# Replacements in an antibody Fv against a YhbY family RNA-binding protein

The target was a YhbY family RNA-binding protein from a Candidatus Woesearchaeota archaeon: MQKENIDIQVGKNGITPSLIEEIKKHLRAKKDVKVKFLKSFIGDKDRREVAENLNAQLPKKGKLIGNTLMIKN

The starting Fv was: VH: EVQLQESGPSLVKPSQTLSLTCSVTGDSDTDDLLNWIRKFPGNKLEYMGYIDDDYDAIYNPSLESRISITRDTSKNQYYLQLNSVTTEDTATYFCARFTIDEEIFYWGQGTTLTVSS VL: QAVVTQESALTTSPGETVTLTCRSSTGAIADDYNVNWVQEKPDHLFTGLIGGTSNRVPGVPARFSGSLIGDKAALTITGAQTEDEAIYFCALLHADDSVFGGGTKLTVL

The predicted pose of the binder on its target:
């Protein structure tokens, strides 16, 4: 069965506990997840640090490409 | 099929700004990165930077003070500006589309730009 | 900043299997790297071959394959052909760092 690709955008509200739980839910369902850090969120933040902090809260670590964290299940 | 074509002047004088356009035709994925890469005489490649679908541009630190990458979505065009050029900026300039899902570059044809008096 | 090293030149013959390698000065190339291979032919004709370390670009012949071998990334051409004579660049994309190797000139005699 072909995996579904889930797109999640992080805007000015940032990375919330509900967003993290949504990501975890899709990963448990064997779906790949793309998390795009929008300009309104990422701004002048260190996106490597942002990605590392998010990855630390996930059961599976994603790969950062540009402003997108690619989490392949 | 997506195609990329660079255009602009072939000669620029020192201290001026080079300006190049990348025109993209055909169907394209909306989340791809549009990159600028240059090849110097002597076959050295340098990654210059990219712009994403959210208009966020990220540059090679060595160029950050001089470079600007922008886009016009209505024209499906991308622009490179490099300020205060010297003869060391003589190169063949490429735009390249990087697909996030496949992690693949699709290259333009390249345009040679010479910086000379 | 990482330095990416490739063989400067390799010679093979039609029908042979040849492997080009790509090495990082910062250590082993792990599976969290994004390794790209690109072919350059005359008149600045750049064609992407491999992305994501092993993903063949659509339309690229099946004789081209990408992999990790030991500490290095590798491009393998199984059954080289005369039209494969070209310069081959690897690029290492790790997080936001994008660095090209110096290129390998492959001669097919």
């Amino acid at each position: 069965m072909q995996k579904e690709n889930i797109d999640i955008q992080v805007g000015k509200n940032g990375i919330t506990p509900s967003l993290i739980e949504e990501i975890k839910k899709h990963l448990r369902a064997k779906k790949d997840v793309k998390v795009k850090f929008l300009k309104s969120f990422i701004g002048d933040k260190d996106r490597r640090e942002v990605a590392e902090n998010l990855n630390a809260q996930l059961p599976k670590k994603g790969k950062l490409i540009g402003n997108t964290l690619m989490i392949k299940n | 099929e997506v195609q990329l074509q660079e255009s602009g002047p072939s000669l620029v004088k020192p201290s001026q700004t080079l300006s190049l356009t990348c025109s993209v035709t055909g169907d394209s994925d909306t989340d791809d990165l549009l990159n600028w890469i240059r090849k110097f005489p002597g076959n050295k490649l340098e990654y210059m930077g990219y712009i994403d679908d959210d208009y966020d541009a990220i540059y090679n630190p060595s160029l950050e003070s001089r470079i600007s990458i922008t886009r016009d979505t209505s024209k499906n065009q991308y622009y490179l500006q490099l300020n205060s050029v010297t003869t060391e900026d003589t190169a063949t300039y490429f735009c390249a589309r990087f697909t996030i899902d496949e992690e693949i570059f699709y290259w333009g044809q390249g345009t040679t730009l010479t910086v000379s008096s | 900043q990482a330095v990416v090293t490739q063989e400067s030149a390799l010679t093979t013959s039609p029908g042979e299997t040849v492997t080009l390698t790509c090495r990082s000065s910062t250590g082993a190339i792990a599976d969290d790297y994004n390794v790209n291979w690109v072919q350059e032919k005359p008149d600045h004709l750049f064609t992407g071959l491999i992305g994501g370390t092993s993903n063949r670009v659509p339309g690229v012949p099946a004789r081209f394959s990408g992999s990790l071998i030991g500490d290095k990334a590798a491009l393998t051409i199984t059954g080289a052909q005369t039209e494969d004579e070209a310069i081959y660049f690897c690029a290492l994309l790790h997080a936001d760092d994008s660095v090209f190797g110096g290129g390998t000139k492959l001669t097919v005699l």

Numbering is sequential along each chain, not by an antibody scheme. All structures and binding effects here were computed, and nothing was measured.

The site on the target combined an uncharged patch on its strands (Leu64, Ile65, Thr68 and Met70), a short loop at Gly66 and Asn67, and many basic side chains. Acidic heavy-chain residues met the target's Lys34, Lys36 and Lys63, while light-chain CDR3 met its helical Arg47 and Arg48.

## Glutamate in place of light-chain Asp31

This CDR1 replacement was predicted to bind about as well as the start. Both acids only grazed target Lys63, so the extra methylene apparently reached nothing useful. The starting Fv remained the working design.

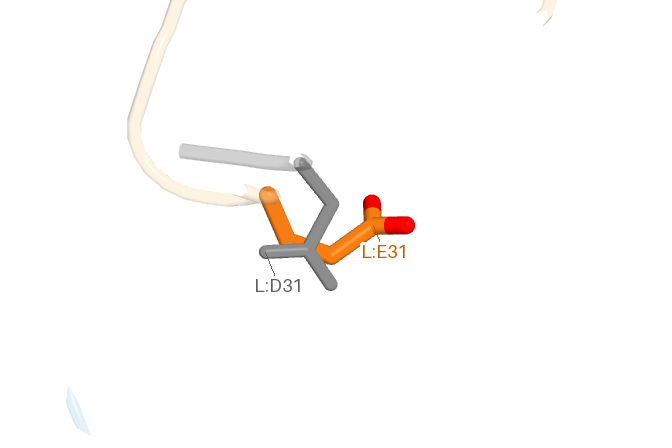
Glutamate in place of light-chain Asp31, with the old side chain gray and the new orange; target residues, blue in close-ups, are too distant to appear here. Throughout, dashed lines are the polar contacts of just the one model drawn; a bond that most other predictions lack is treated as absent in the text.

## Tryptophan in place of heavy-chain Ile100

With tryptophan at this CDR3 position, the Fv was predicted to bind better and became the working design. Isoleucine had rested against target Thr68 and Met70. Tryptophan kept both contacts, extended to target Lys34 and Ile65, and made a backbone hydrogen bond to target Lys72.

The broad indole ring probably helped by covering more of the strand surface, and it also suits the hydrocarbon stem of a lysine. Heavy-chain CDR2 contacts shifted too, so the gain may not have been entirely local.

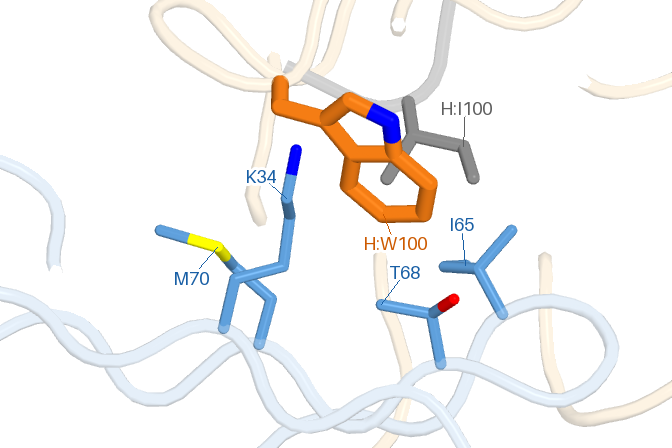
Tryptophan in place of heavy-chain Ile100, with target Lys34, Ile65, Thr68 and Met70.

## Asparagine in place of light-chain Ala95

This CDR3 design was predicted to bind far worse and was dropped. Alanine had nestled against target Arg47, Arg48 and Leu64, with backbone-to-backbone hydrogen bonds to target Leu64 and Gly66. Asparagine retained only the Arg48 contact. A larger side chain seemed hard to accommodate where the two backbones ran so close.

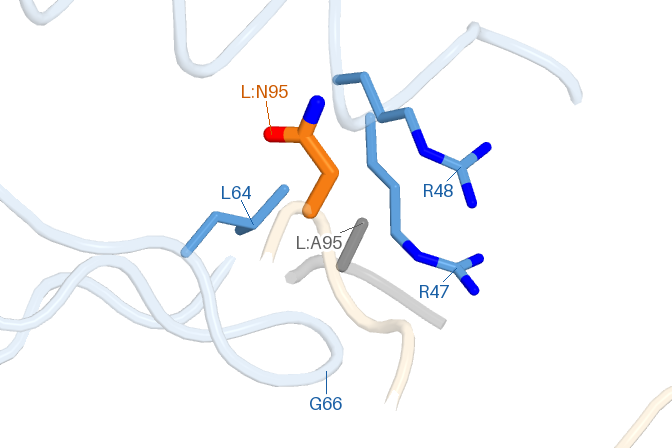
Asparagine in place of light-chain Ala95, with target Arg47, Arg48, Leu64 and Gly66.

## Glutamate in place of heavy-chain Leu33

Predicted binding was far worse with glutamate at this CDR1 position, so leucine stayed. Leucine had only brushed target Ile65, and the new design yielded no reliable bound structure to inspect. One possible cause was the cost of stripping water from a charge beside a hydrophobic residue.

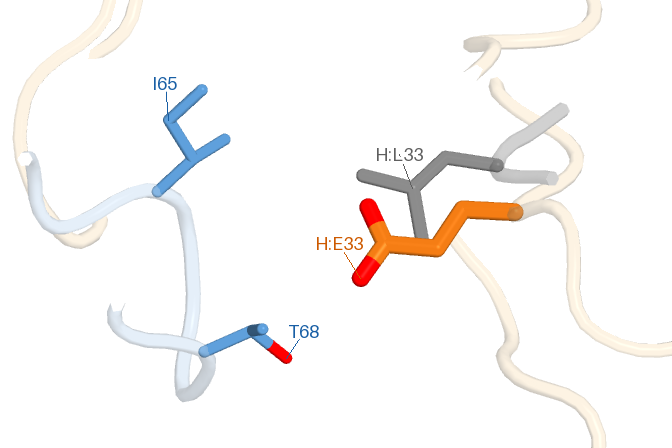
Glutamate in place of heavy-chain Leu33, with target Ile65 and Thr68.

## Glutamate in place of light-chain Asp97

Lengthening this CDR3 acid left predicted binding essentially unchanged. Either side chain formed a salt bridge with target Arg48, suggesting that both lengths fitted in this setting. The working design kept aspartate.

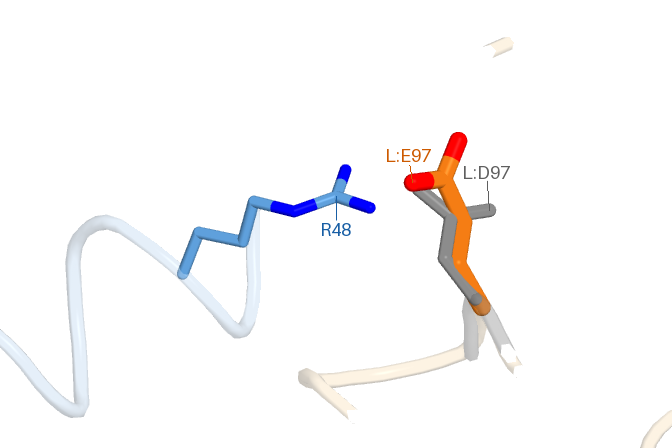
Glutamate in place of light-chain Asp97, with target Arg48.

## Tryptophan in place of heavy-chain Leu34

This CDR1 replacement was predicted to bind better and was carried forward alongside heavy-chain Trp100. Neither leucine nor tryptophan made a lasting contact with the target. Elsewhere, heavy-chain Asp56 switched its salt bridge from target Lys39 to Lys36, while heavy-chain Asp53 lost its own to Lys36. The larger residue may have repositioned the loops through packing inside the Fv, but the contacts did not establish a cause.

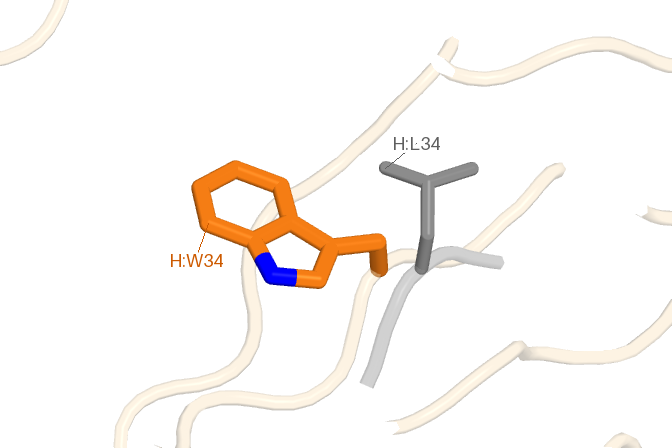
Tryptophan in place of heavy-chain Leu34, with no target residue near enough to draw.

## Leucine in place of heavy-chain Phe105

The design with leucine in this part of CDR3 was predicted to bind better, and it became the working design with both tryptophans retained. Neither the old nor the new residue touched the target consistently. Light-chain Asp97 regained its salt bridge with target Arg48, and light-chain Leu93 eased away from target Ile65. Since a heavy-chain replacement altered light-chain contacts, a small adjustment between the two domains was a plausible explanation.

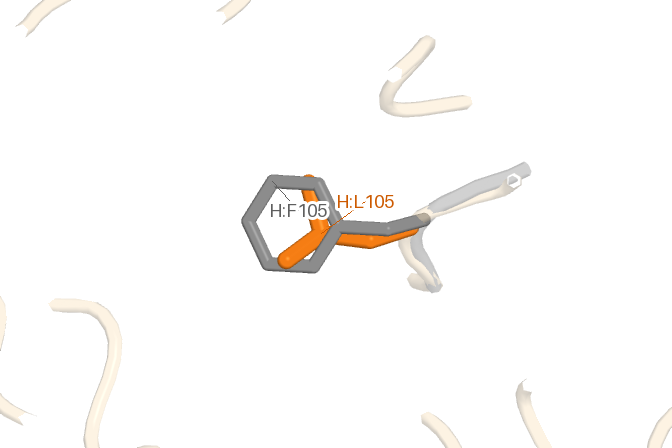
Leucine in place of heavy-chain Phe105, with no target residue near enough to draw.

## Glutamate in place of light-chain Asp97, with heavy-chain Trp34 and Leu105

On the updated working design, glutamate was predicted to bind far worse and was rejected. It kept the salt bridge with target Arg48 and also lay against that side chain, but neighboring light-chain Asp96 lost its bridge to the same arginine. The longer acid may have crowded out its neighbor in this setting. A replacement that had been neutral on one background was costly on another.

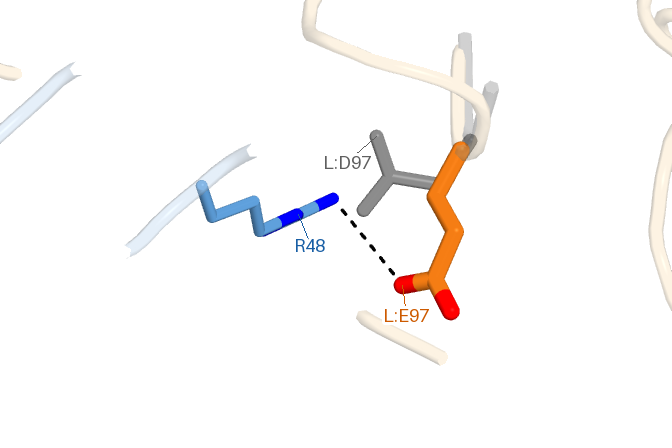
Glutamate in place of light-chain Asp97, beside target Arg48.

## Asparagine in place of light-chain Ala95, with heavy-chain Trp34 and Leu105

Asparagine was predicted to bind far worse here as well, and alanine stayed. This time the backbone hydrogen bonds to target Leu64 and Gly66 survived, and asparagine hydrogen-bonded to target Arg47. However, alanine's packing against both target arginines was gone, as was the bridge from light-chain Asp96 to target Arg48. Lost backbone bonds therefore could not explain both asparagine results, and a poorer overall loop fit seemed more likely.

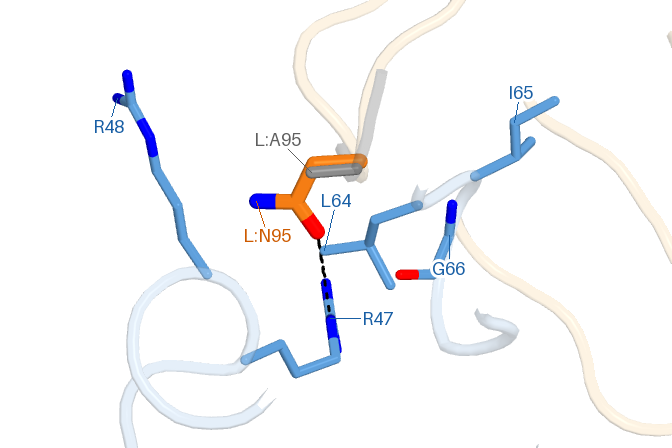
Asparagine in place of light-chain Ala95, with target Arg47, Arg48, Leu64, Ile65 and Gly66.

## Methionine in place of light-chain Ala95

Methionine gave far worse predicted binding and was not kept. It preserved alanine's contacts with target Arg47, Arg48 and Leu64 but lost both backbone hydrogen bonds. Because methionine is nonpolar, this pointed to size more than polarity as the difficulty.

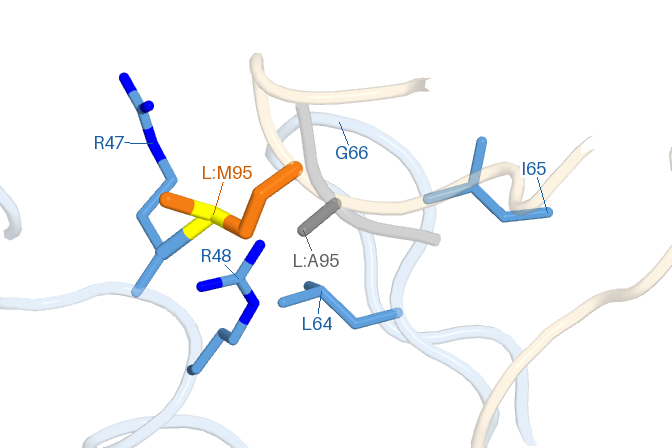
Methionine in place of light-chain Ala95, with target Arg47, Arg48, Leu64, Ile65 and Gly66.

## Tryptophan in place of light-chain Ala95

This design was predicted to bind far worse than the working design, which stood. Tryptophan lay against target Arg48 and Leu64 without alanine's backbone bonds or its contact with target Arg47. Light-chain Asp97 also lost its salt bridge. The bulky ring probably pushed the loop out of position.

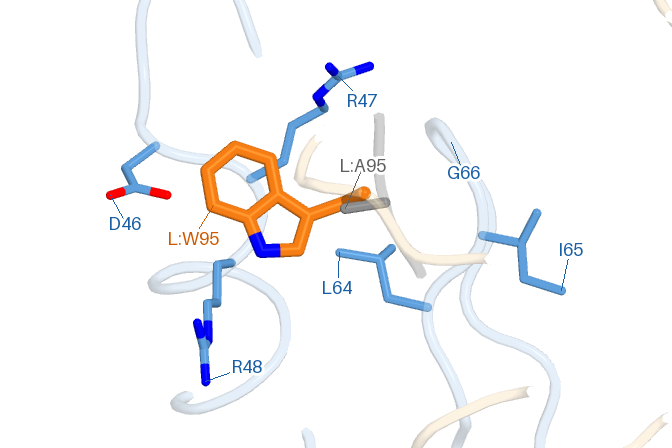
Tryptophan in place of light-chain Ala95, with target Asp46 to Arg48 and Leu64 to Gly66.

## Asparagine in place of heavy-chain Phe98

Far worse binding was predicted for this CDR3 replacement, so phenylalanine remained. Its ring had covered target Ile65, whereas the asparagine design could not be placed on the target with confidence. A small polar amide was presumably a poor substitute in that hydrophobic contact.

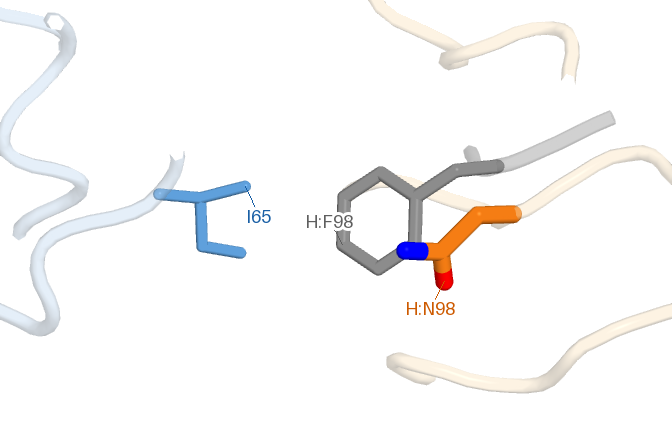
Asparagine in place of heavy-chain Phe98, with target Ile65.

## Valine in place of heavy-chain Ile58

Valine at this CDR2 position was predicted to bind about equally well. Both branched side chains sat against target Gly66, so isoleucine's extra carbon appeared dispensable. Heavy-chain Tyr50 gained a hydrogen bond to the backbone of target Asn67 without evident benefit, and isoleucine was retained.

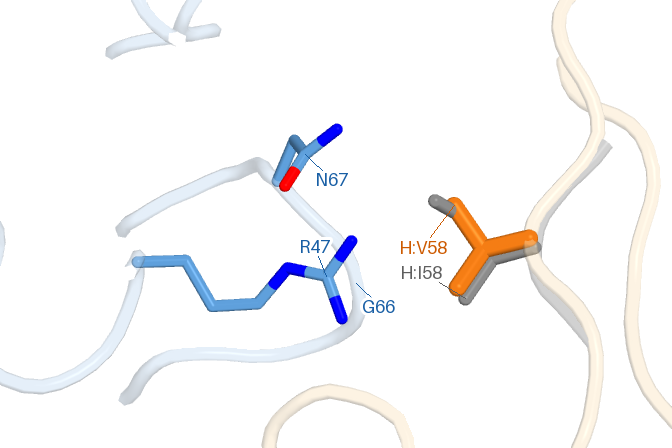
Valine in place of heavy-chain Ile58, with target Arg47, Gly66 and Asn67.

## Glycine in place of light-chain Leu93

Without this CDR3 side chain, the Fv was predicted to bind far worse, and the design was set aside. Leucine had touched target Leu64 and Ile65 only lightly, and glycine still skimmed Leu64, so direct contacts explained little. Elsewhere, light-chain Gly52 lost a backbone hydrogen bond to target Lys63, and light-chain Asp96 lost its bridge to target Arg48. Leucine may have supported a loop shape that flexible glycine could not hold.

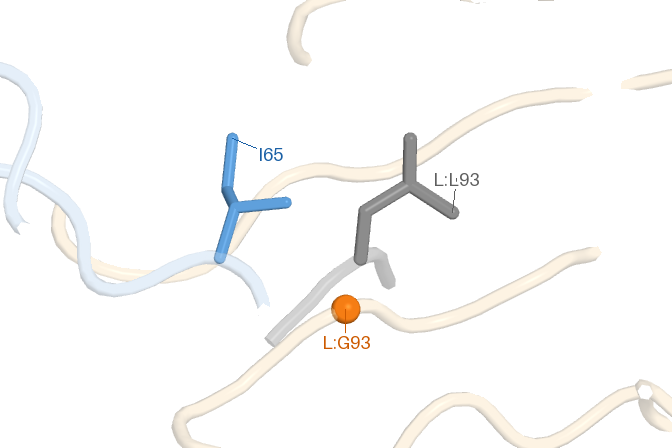
Glycine in place of light-chain Leu93, with target Ile65.

## Tyrosine in place of heavy-chain Asp56

Tyrosine in CDR2 made predicted binding far worse and was discarded. It traded aspartate's salt bridge with target Lys36 for packing against target Lys39, Ile42 and Asn67. Heavy-chain Asp54 also lost its bridge to Lys36, although heavy-chain Asp53 gained one. The added packing apparently did not repay the disruption of the acidic cluster.

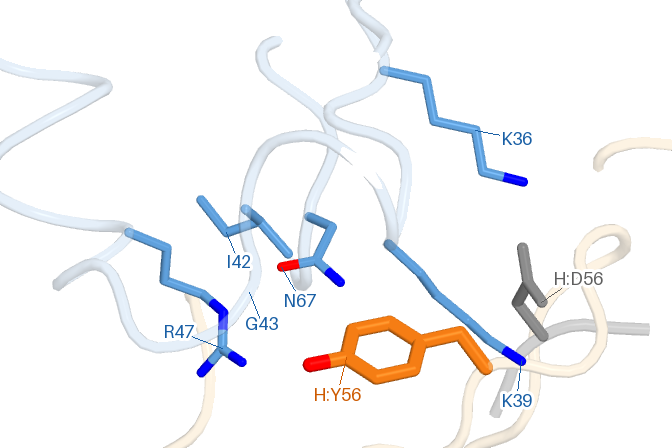
Tyrosine in place of heavy-chain Asp56, with target Lys36, Lys39, Ile42, Gly43, Arg47 and Asn67.

## Glycine in place of light-chain Asp96

This CDR3 design was predicted to bind far worse, so aspartate stayed. It had formed salt bridges with both target Arg47 and Arg48, whereas glycine made only glancing contact with target Gly66. Light-chain Ala95 also lost its backbone bond to Gly66. Lost charge pairing and a looser loop probably both contributed.

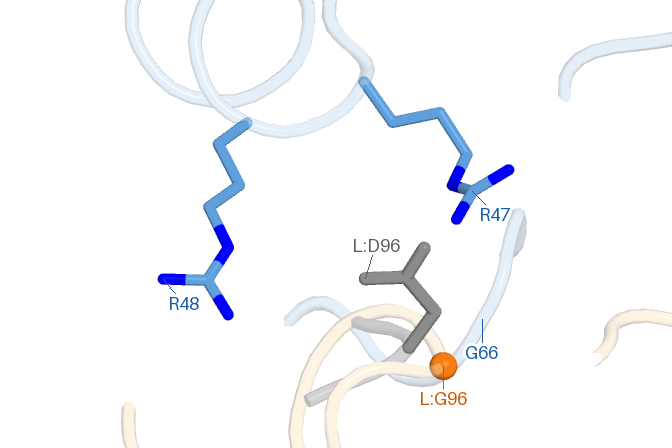
Glycine in place of light-chain Asp96, with target Arg47, Arg48 and Gly66.

## The resulting Fv

The best design carried three heavy-chain replacements: tryptophan in place of Ile100, tryptophan in place of Leu34 and leucine in place of Phe105. It was predicted to bind far better than the start, with moderate confidence in the modelled interface.

Its sequence was: VH: EVQLQESGPSLVKPSQTLSLTCSVTGDSDTDDLWNWIRKFPGNKLEYMGYIDDDYDAIYNPSLESRISITRDTSKNQYYLQLNSVTTEDTATYFCARFTWDEEILYWGQGTTLTVSS VL: QAVVTQESALTTSPGETVTLTCRSSTGAIADDYNVNWVQEKPDHLFTGLIGGTSNRVPGVPARFSGSLIGDKAALTITGAQTEDEAIYFCALLHADDSVFGGGTKLTVL

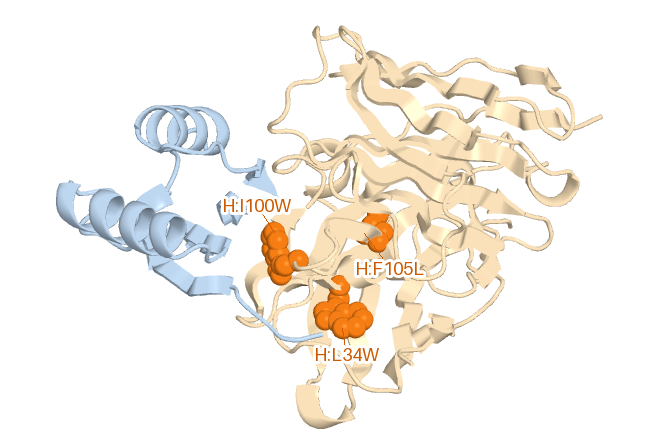
The whole final complex, with the target pale blue, the binder pale orange and the side chains that differ from the start as orange spheres.

## What this target wants from a binder

The predictions favored aromatic cover for the target's strands, with heavy-chain Phe98 on Ile65 and heavy-chain Trp100 across Lys34, Ile65, Thr68 and Met70. Around that patch they favored acids: heavy-chain Asp56, alongside Asp52 and Asp54, at target Lys36, and light-chain Asp96 and Asp97 at the target's Arg47 and Arg48 pair. Small alanine was preferred at light-chain position 95, where the backbone paired with target Leu64 and Gly66. Heavy-chain Trp34 and Leu105 and light-chain Leu93 were also favored, probably as structural support.

Conservative replacements at light-chain Asp31 and heavy-chain Ile58 made little difference. The predictions argued against enlarging light-chain Ala95, putting polar side chains at heavy-chain positions 33 and 98, introducing glycine at light-chain position 93, or removing the acids at heavy-chain 56 and light-chain 96. Once heavy-chain Trp34 and Leu105 were present, they disfavored even lengthening light-chain Asp97 by one carbon.